Engineer: Which surface of the target does this nanobody cover? The target is an HPr-rel-A system PqqD family protein from Sulfuricella, possibly just one domain of it.

Target sequence: MRLNQKWQVAAENELLYHSWGDEFVVYNGATGDTHLLGLAAAQVLLKLQQAPADTVSLAEWIAPLQQIEPDDEFVFFIEQILTDFDSLGIIEHTQL

Starting nanobody: EVQLVESGGGLVQAGGSLRLSCVASGITLEDEFMAWYRQPPGNERDWVATIWQEQINYADSVKGRFTVSRDNAKNTLYLQMNSLEPEDTATYYCWDLLIPIWGQGTLVTVSS

Backbone model:
Amino acid sequence: MRLNQKWQVAAENELLYHSWGDEFVVYNGATGDTHLLGLAAAQVLLKLQQAPADTVSLAEWIAPLQQIEPDDEFVFFIEQILTDFDSLGIIEHTQL
Amino acid sequence: EVQLVESGGGLVQAGGSLRLSCVASGITLEDEFMAWYRQPPGNERDWVATIWQEQINYADSVKGRFTVSRDNAKNTLYLQMNSLEPEDTATYYCWDLLIPIWGQGTLVTVSS
């Protein structure tokens, strides 16, 4: 099925990470914004910096890192993270 | 087939020093978000330090006593532990934020 909506970090963003255990602060050099992220959100963002991915793929990659199953509830959780990043202009859909 | 192998643990008296190593294969540590964690006997795993590119952060309990470094040529992460206290007794693990593995760890025992 080719309806997948892959996400990527928006090309103009320059992200700097700072962490304290399970908490992360991300500074966006393009916008001047600072964001406080939990562990899962940081994992999503760093994974997207490596390569574009869709929601289900991200859930399947991240769930083992948190020692949980990538069930429908976790997929929805990942979707919420992606929605937040999209609204902040941090990520965008890939074309095609 | 990523592997992270911790070593360098042992028995040391309070006030002493140890250097832990984490040798990686299957990944390039320079490109990874890496951390040290420790698990005291009978307790949960605690975060110790994080390294991402040039940015290093420490837990308050170890700041000023522990130093993280990386040797990219040897693909090895180090944790230099100075002024060790009995509370530092734990099994120490290196960890990659994006890879779902934990190694066997290396045991550090600090006696008073």

Analyst: It covers a strand bearing target Tyr17, His18, Ser19 and Trp20, nearby Phe24, and a helix bearing Gln43 and Leu46. Numbering is sequential along each chain, without an antibody scheme. All structures and outcomes here are computed predictions, untested by experiment.

Engineer: The first design changes binder Glu32 to Asp, in CDR1. What happens?

Analyst: It is expected to hurt, so the start remains the incumbent, our best design so far. Glu32 only grazes target Gln50, yet with the shorter Asp the binder cannot be placed reliably. So faint a contact hardly explains that.

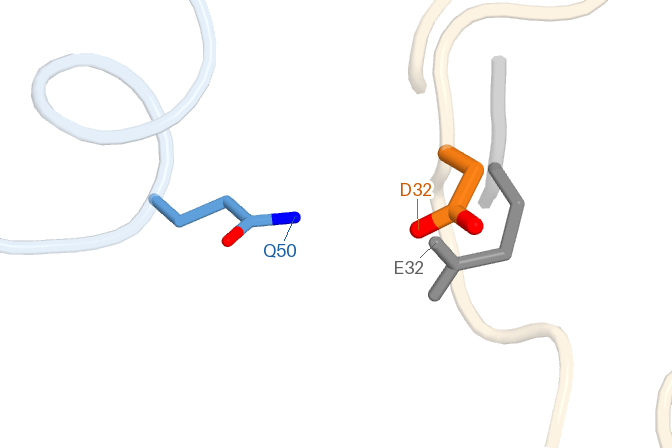
Glu32 to Asp near target Gln50, with the old side chain gray, the new one orange and target residues blue. Only one of the repeated predictions is pictured each time, with dashes for its possible hydrogen bonds; the description keeps to bonds found in a majority of the models.

Engineer: What about Leu97 to Ile, in CDR3?

Analyst: This design is predicted to bind more tightly and becomes the incumbent. Ile retains Leu's contacts with target Phe24, Gln43 and Leu46, including the backbone hydrogen bond to Gln43, and adds Leu39. Its earlier branch point may suit this greasy patch. Binder Gln55 also moves its hydrogen bond from the target's Tyr17 backbone to His18.

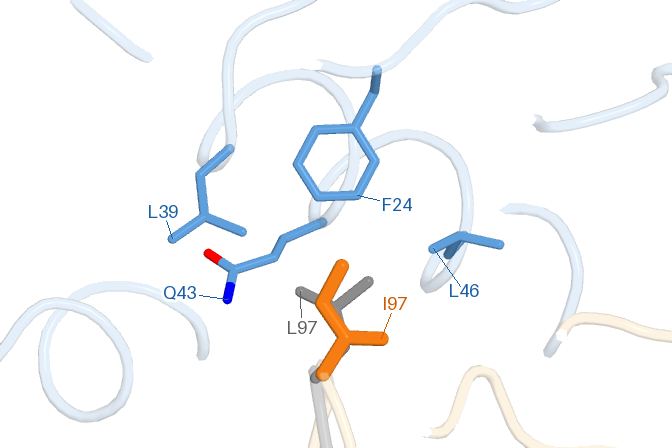
Leu97 to Ile among target Phe24, Leu39, Gln43 and Leu46.

Engineer: And Gln55 to Leu, in CDR2?

Analyst: The edit is expected to help, and it carries forward. Leu gives up the hydrogen bond to target His18 but still rests against it. That bond seems dispensable, perhaps because water serves equally well as a partner.

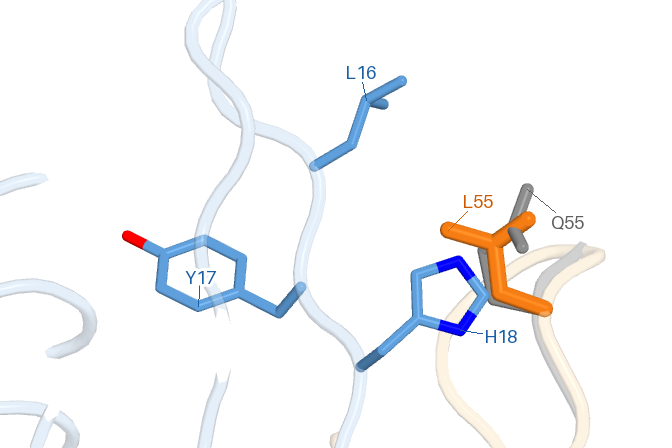
Gln55 to Leu beside target Leu16, Tyr17 and His18.

Engineer: How does Asn57 to Lys fare, also in CDR2?

Analyst: Weaker binding is predicted, so Asn stays. Asn hydrogen-bonds to target His18 and Trp20, whereas Lys merely lies against them. Binder Trp95 gains contact with target Leu39, but that apparently cannot replace a short, well-placed amide.

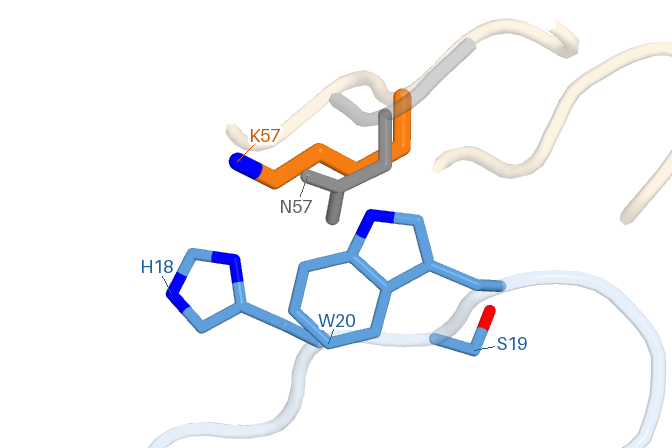
Asn57 to Lys beside target His18, Ser19 and Trp20.

Engineer: Suppose Trp52 goes to Tyr, in the same loop.

Analyst: Little change is expected, and the incumbent stands. Trp leans on target Leu16 and Tyr17, while Tyr meets Tyr17 and Leu46. Either aromatic ring seems able to cover this area.

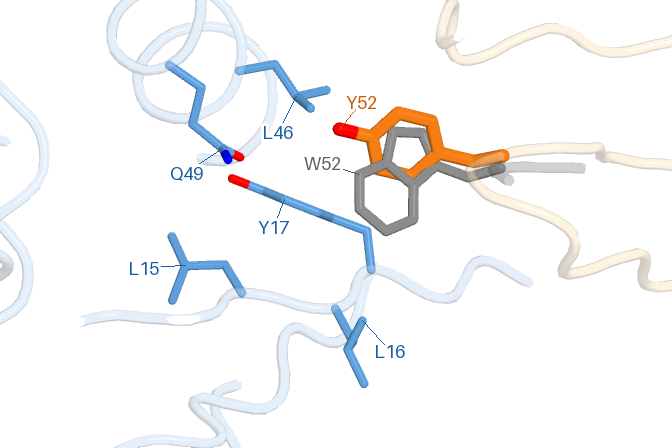
Trp52 to Tyr with target Leu15, Leu16, Tyr17, Leu46 and Gln49.

Engineer: What does Thr50 to Val do in CDR2?

Analyst: It is expected to hurt badly and is dropped. Thr hydrogen-bonds to target Ser19; with Val, no dependable binding arrangement emerges. Val has nearly the same shape but a methyl in place of the hydroxyl, which suggests that the hydroxyl matters.

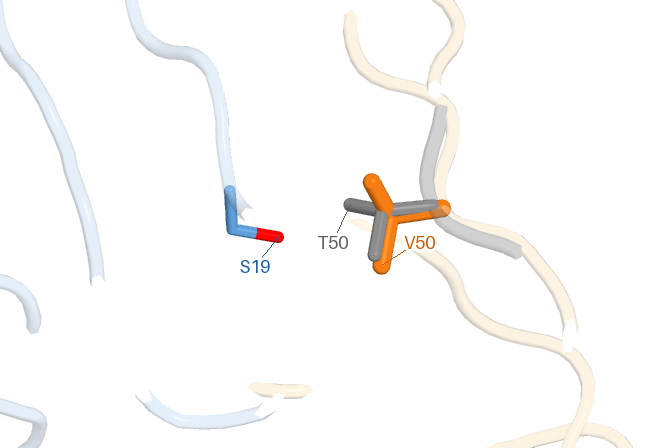
Thr50 to Val near target Ser19, with the variant overlaid on the incumbent's pose.

Engineer: And Thr50 to Ser?

Analyst: Tighter binding is predicted, making this the incumbent. Ser preserves the hydrogen bond to target Ser19, and shedding the methyl may ease the fit. Elsewhere, binder Trp95 reaches target Leu39, while binder Asn57 loses its hydrogen bond to Trp20.

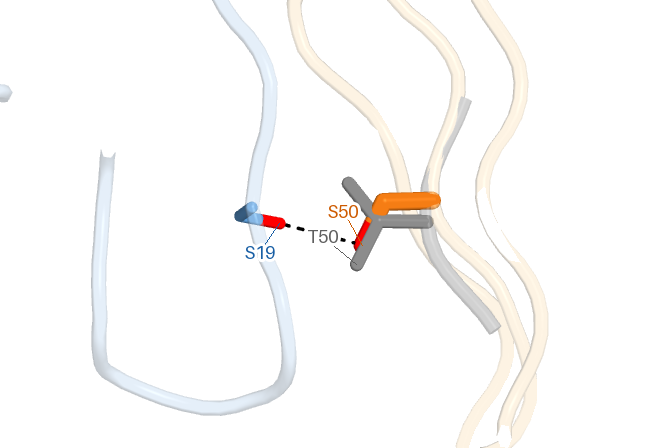
Thr50 to Ser beside target Ser19.

Engineer: What follows from Trp52 to Ile?

Analyst: The design is predicted to bind more weakly, so Trp remains. Ile keeps target Tyr17 but trades Leu16 and Leu46 for His18 and Ser19, and binder Phe33 loses touch with target Ser19 and Phe24. Since Tyr is tolerated, a broad ring probably supports the surrounding packing.

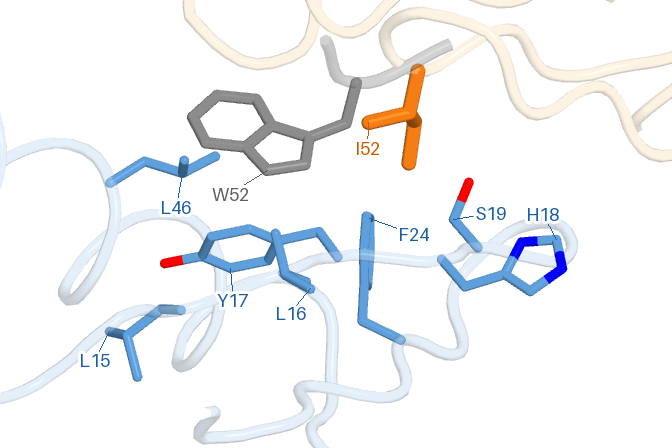
Trp52 to Ile with the target's Leu15 to Ser19 stretch, Phe24 and Leu46.

Engineer: Take two CDR3 edits together: Leu98 to Pro and Ile99 to Thr.

Analyst: The pair is expected to hurt severely, and neither is kept. Leu98 nestles against target Gln43, Leu46 and Trp61, and Ile99 brushes Leu65; afterward the binder's position is uncertain. Pro restricts the backbone and Thr adds polarity, but their effects cannot be separated here.

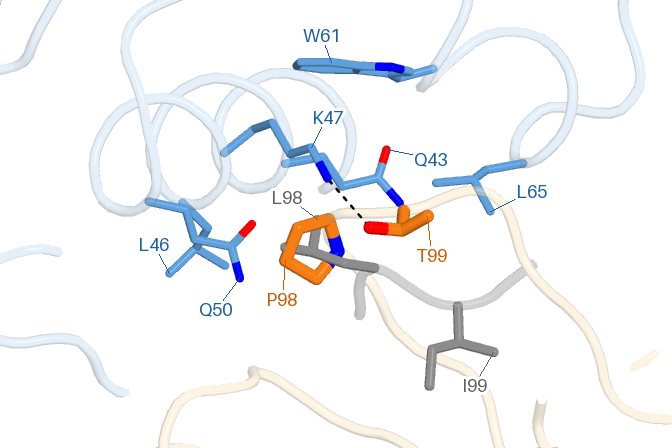
Leu98 to Pro and Ile99 to Thr near target Gln43, Leu46, Trp61 and Leu65.

Engineer: How about Leu55 to Ala?

Analyst: Predicted binding is about level, and Leu stays. Ala loses target Leu16 but still touches His18, so bulk appears to add little here.

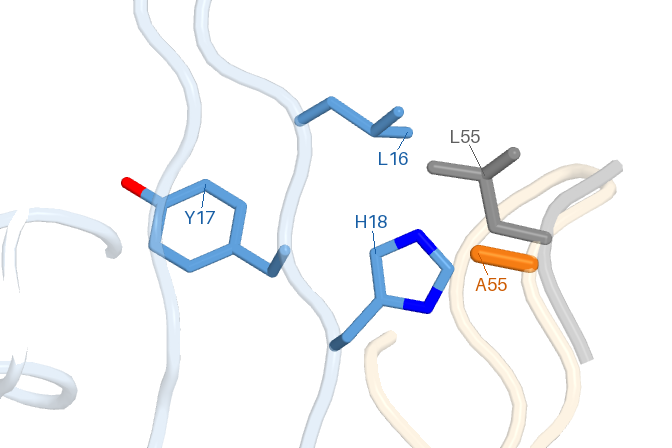
Leu55 to Ala beside target Leu16, Tyr17 and His18.

Engineer: What if Glu32 becomes Gly?

Analyst: Much weaker binding is predicted, so Glu is retained. The faint touch on target Gln50 disappears, and binder Leu98 loses target Leu46. With Asp also unfavorable, Glu may help organize the binding loops, though the contacts don't establish that.

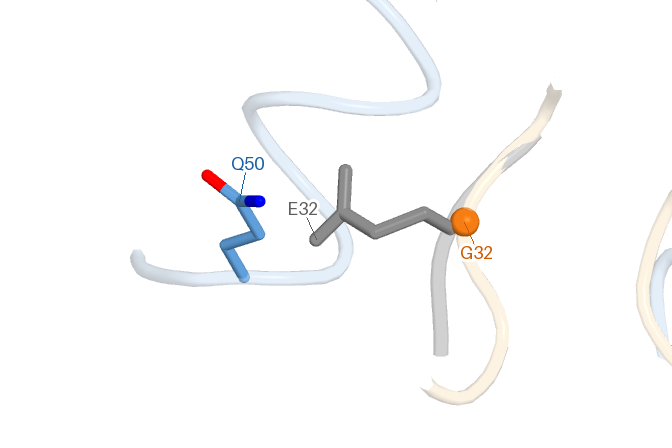
Glu32 to Gly near target Gln50.

Engineer: Next door in CDR1, what about Phe33 to Leu?

Analyst: This is expected to help and gives a new incumbent. Leu holds on to target Tyr17, Phe24 and Leu46 but releases Ser19, against which binder Ser50 now settles. A smaller hydrophobic side chain may relieve crowding.

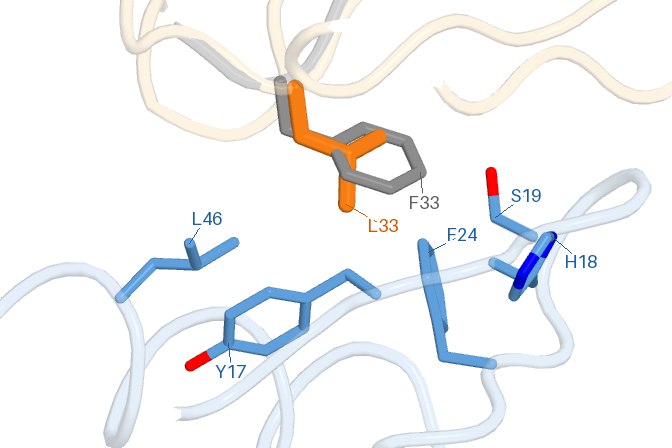
Phe33 to Leu among target Tyr17, His18, Ser19, Phe24 and Leu46.

Engineer: What comes of pairing Leu29 to Ile in CDR1 with Ile99 to Leu in CDR3?

Analyst: Together they are predicted to tighten binding, and both carry forward. Position 29 has no lasting target contact either way, position 99 still only skims target Leu65, and binder Leu33 loses target Tyr17. These contacts don't account for the gain, and neither edit can be credited alone.

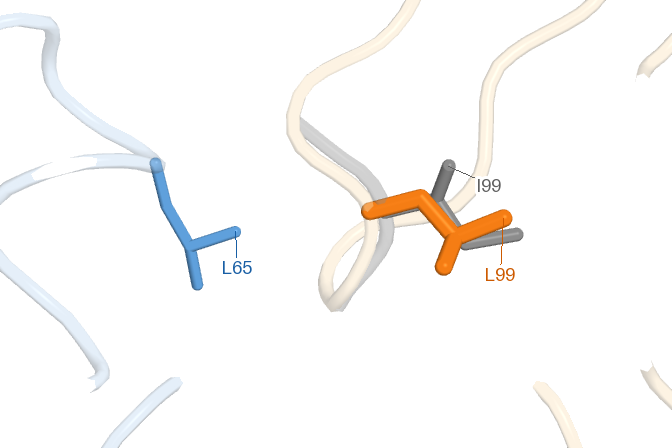
Ile99 to Leu near target Leu65.

Engineer: And Leu98 to Lys?

Analyst: It is expected to hurt greatly and is discarded. Leu sits against target Gln43, Leu46 and Trp61, while the Lys design finds no convincing placement. Burying a charge on this largely hydrophobic patch is probably costly.

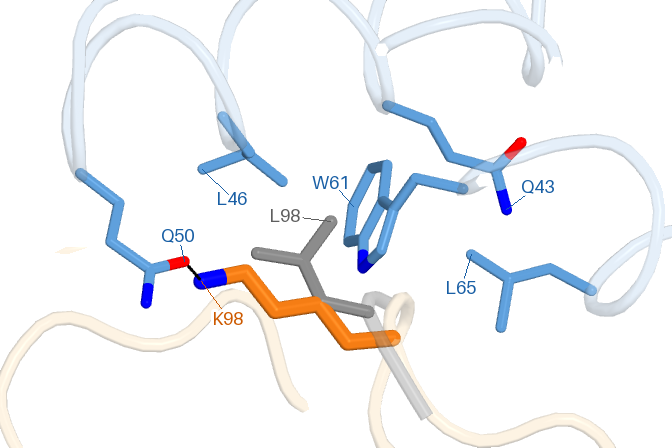
Leu98 to Lys near target Gln43, Leu46, Gln50, Trp61 and Leu65.

Engineer: Does Leu55 to Tyr change anything?

Analyst: No clear difference is predicted, so the incumbent holds. Both touch target His18. With Ala, Leu and Tyr all comparable, this position seems indifferent to size.

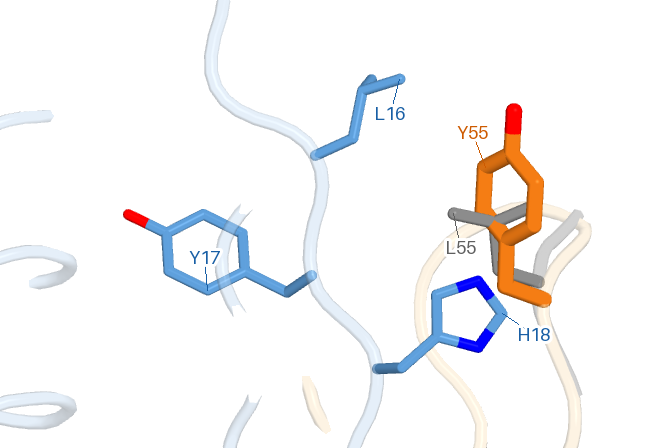
Leu55 to Tyr beside target Leu16, Tyr17 and His18.

Engineer: What about Leu33 to Tyr?

Analyst: The design is predicted to bind far more weakly, and Leu stays. Tyr keeps target Ser19, Phe24 and Leu46, adds Tyr17, and hydrogen-bonds to Ser19, including its backbone. However, binder Ser50 no longer nestles against Ser19. Given that Leu also outdoes Phe, a ring with an added hydroxyl may overfill the site despite the new bonds.

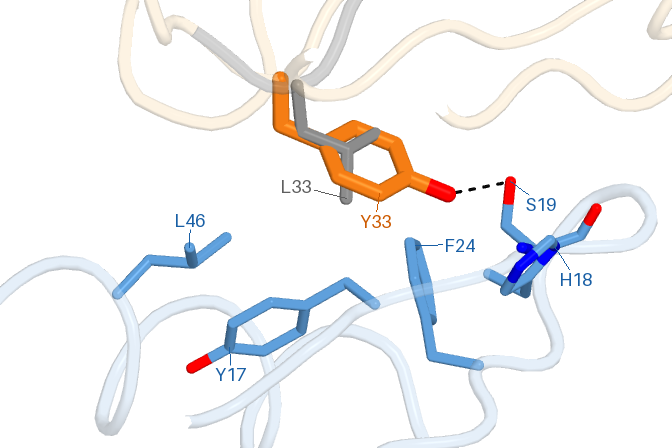
Leu33 to Tyr among target Tyr17, His18, Ser19, Phe24 and Leu46.

Engineer: How does Asn57 to Lys fare on the current incumbent?

Analyst: Again it is expected to hurt, and Asn remains. Lys touches target His18 and Trp20 but forfeits Asn's hydrogen bond to His18. That loss occurs on both backgrounds, making it a plausible cause.

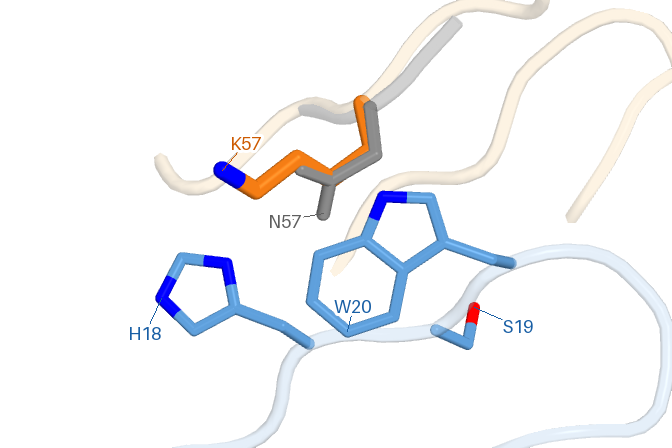
Asn57 to Lys on the current incumbent, beside target His18, Ser19 and Trp20.

Engineer: Which design is best overall?

Analyst: The one carrying Leu29 to Ile, Phe33 to Leu, Thr50 to Ser, Gln55 to Leu, Leu97 to Ile and Ile99 to Leu. It is predicted to bind far more tightly than the start, with a confidently modelled interface.

Final nanobody: EVQLVESGGGLVQAGGSLRLSCVASGITIEDELMAWYRQPPGNERDWVASIWQELINYADSVKGRFTVSRDNAKNTLYLQMNSLEPEDTATYYCWDILLPIWGQGTLVTVSS

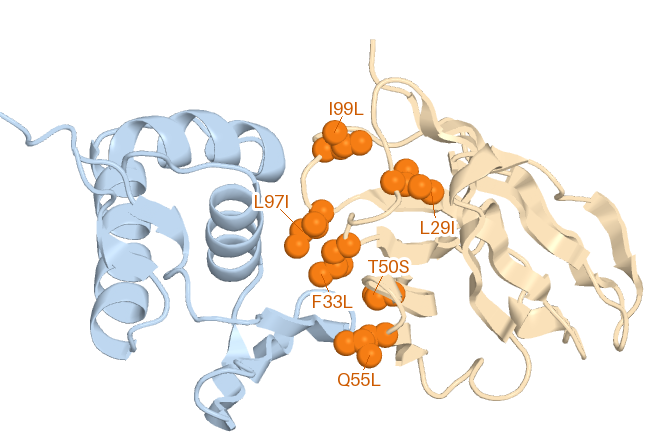
The final complex, with the target pale blue, the binder pale orange and side chains that differ from the start as orange spheres.

Engineer: So what does this target want from a binder?

Analyst: The predictions favor aliphatic side chains over its hydrophobic patch: binder Leu33 on target Phe24 and Leu46, Ile97 reaching Leu39 with a backbone hydrogen bond to Gln43, and Leu98 against Leu46 and Trp61. Along the strand, they favor a small hydroxyl at binder position 50 for target Ser19, Asn57 for His18, and an aromatic at 52 for Tyr17. Binder Trp47, Trp95 and Pro100 complete the interface, though no edit probes them.

Position 55 accepts Ala, Leu or Tyr, while Glu32 is best left alone despite its marginal contact. The predictions disfavor Lys at 57 or 98, Val at 50, Ile at 52, the Pro98 and Thr99 pair, and rings at 33, especially Tyr.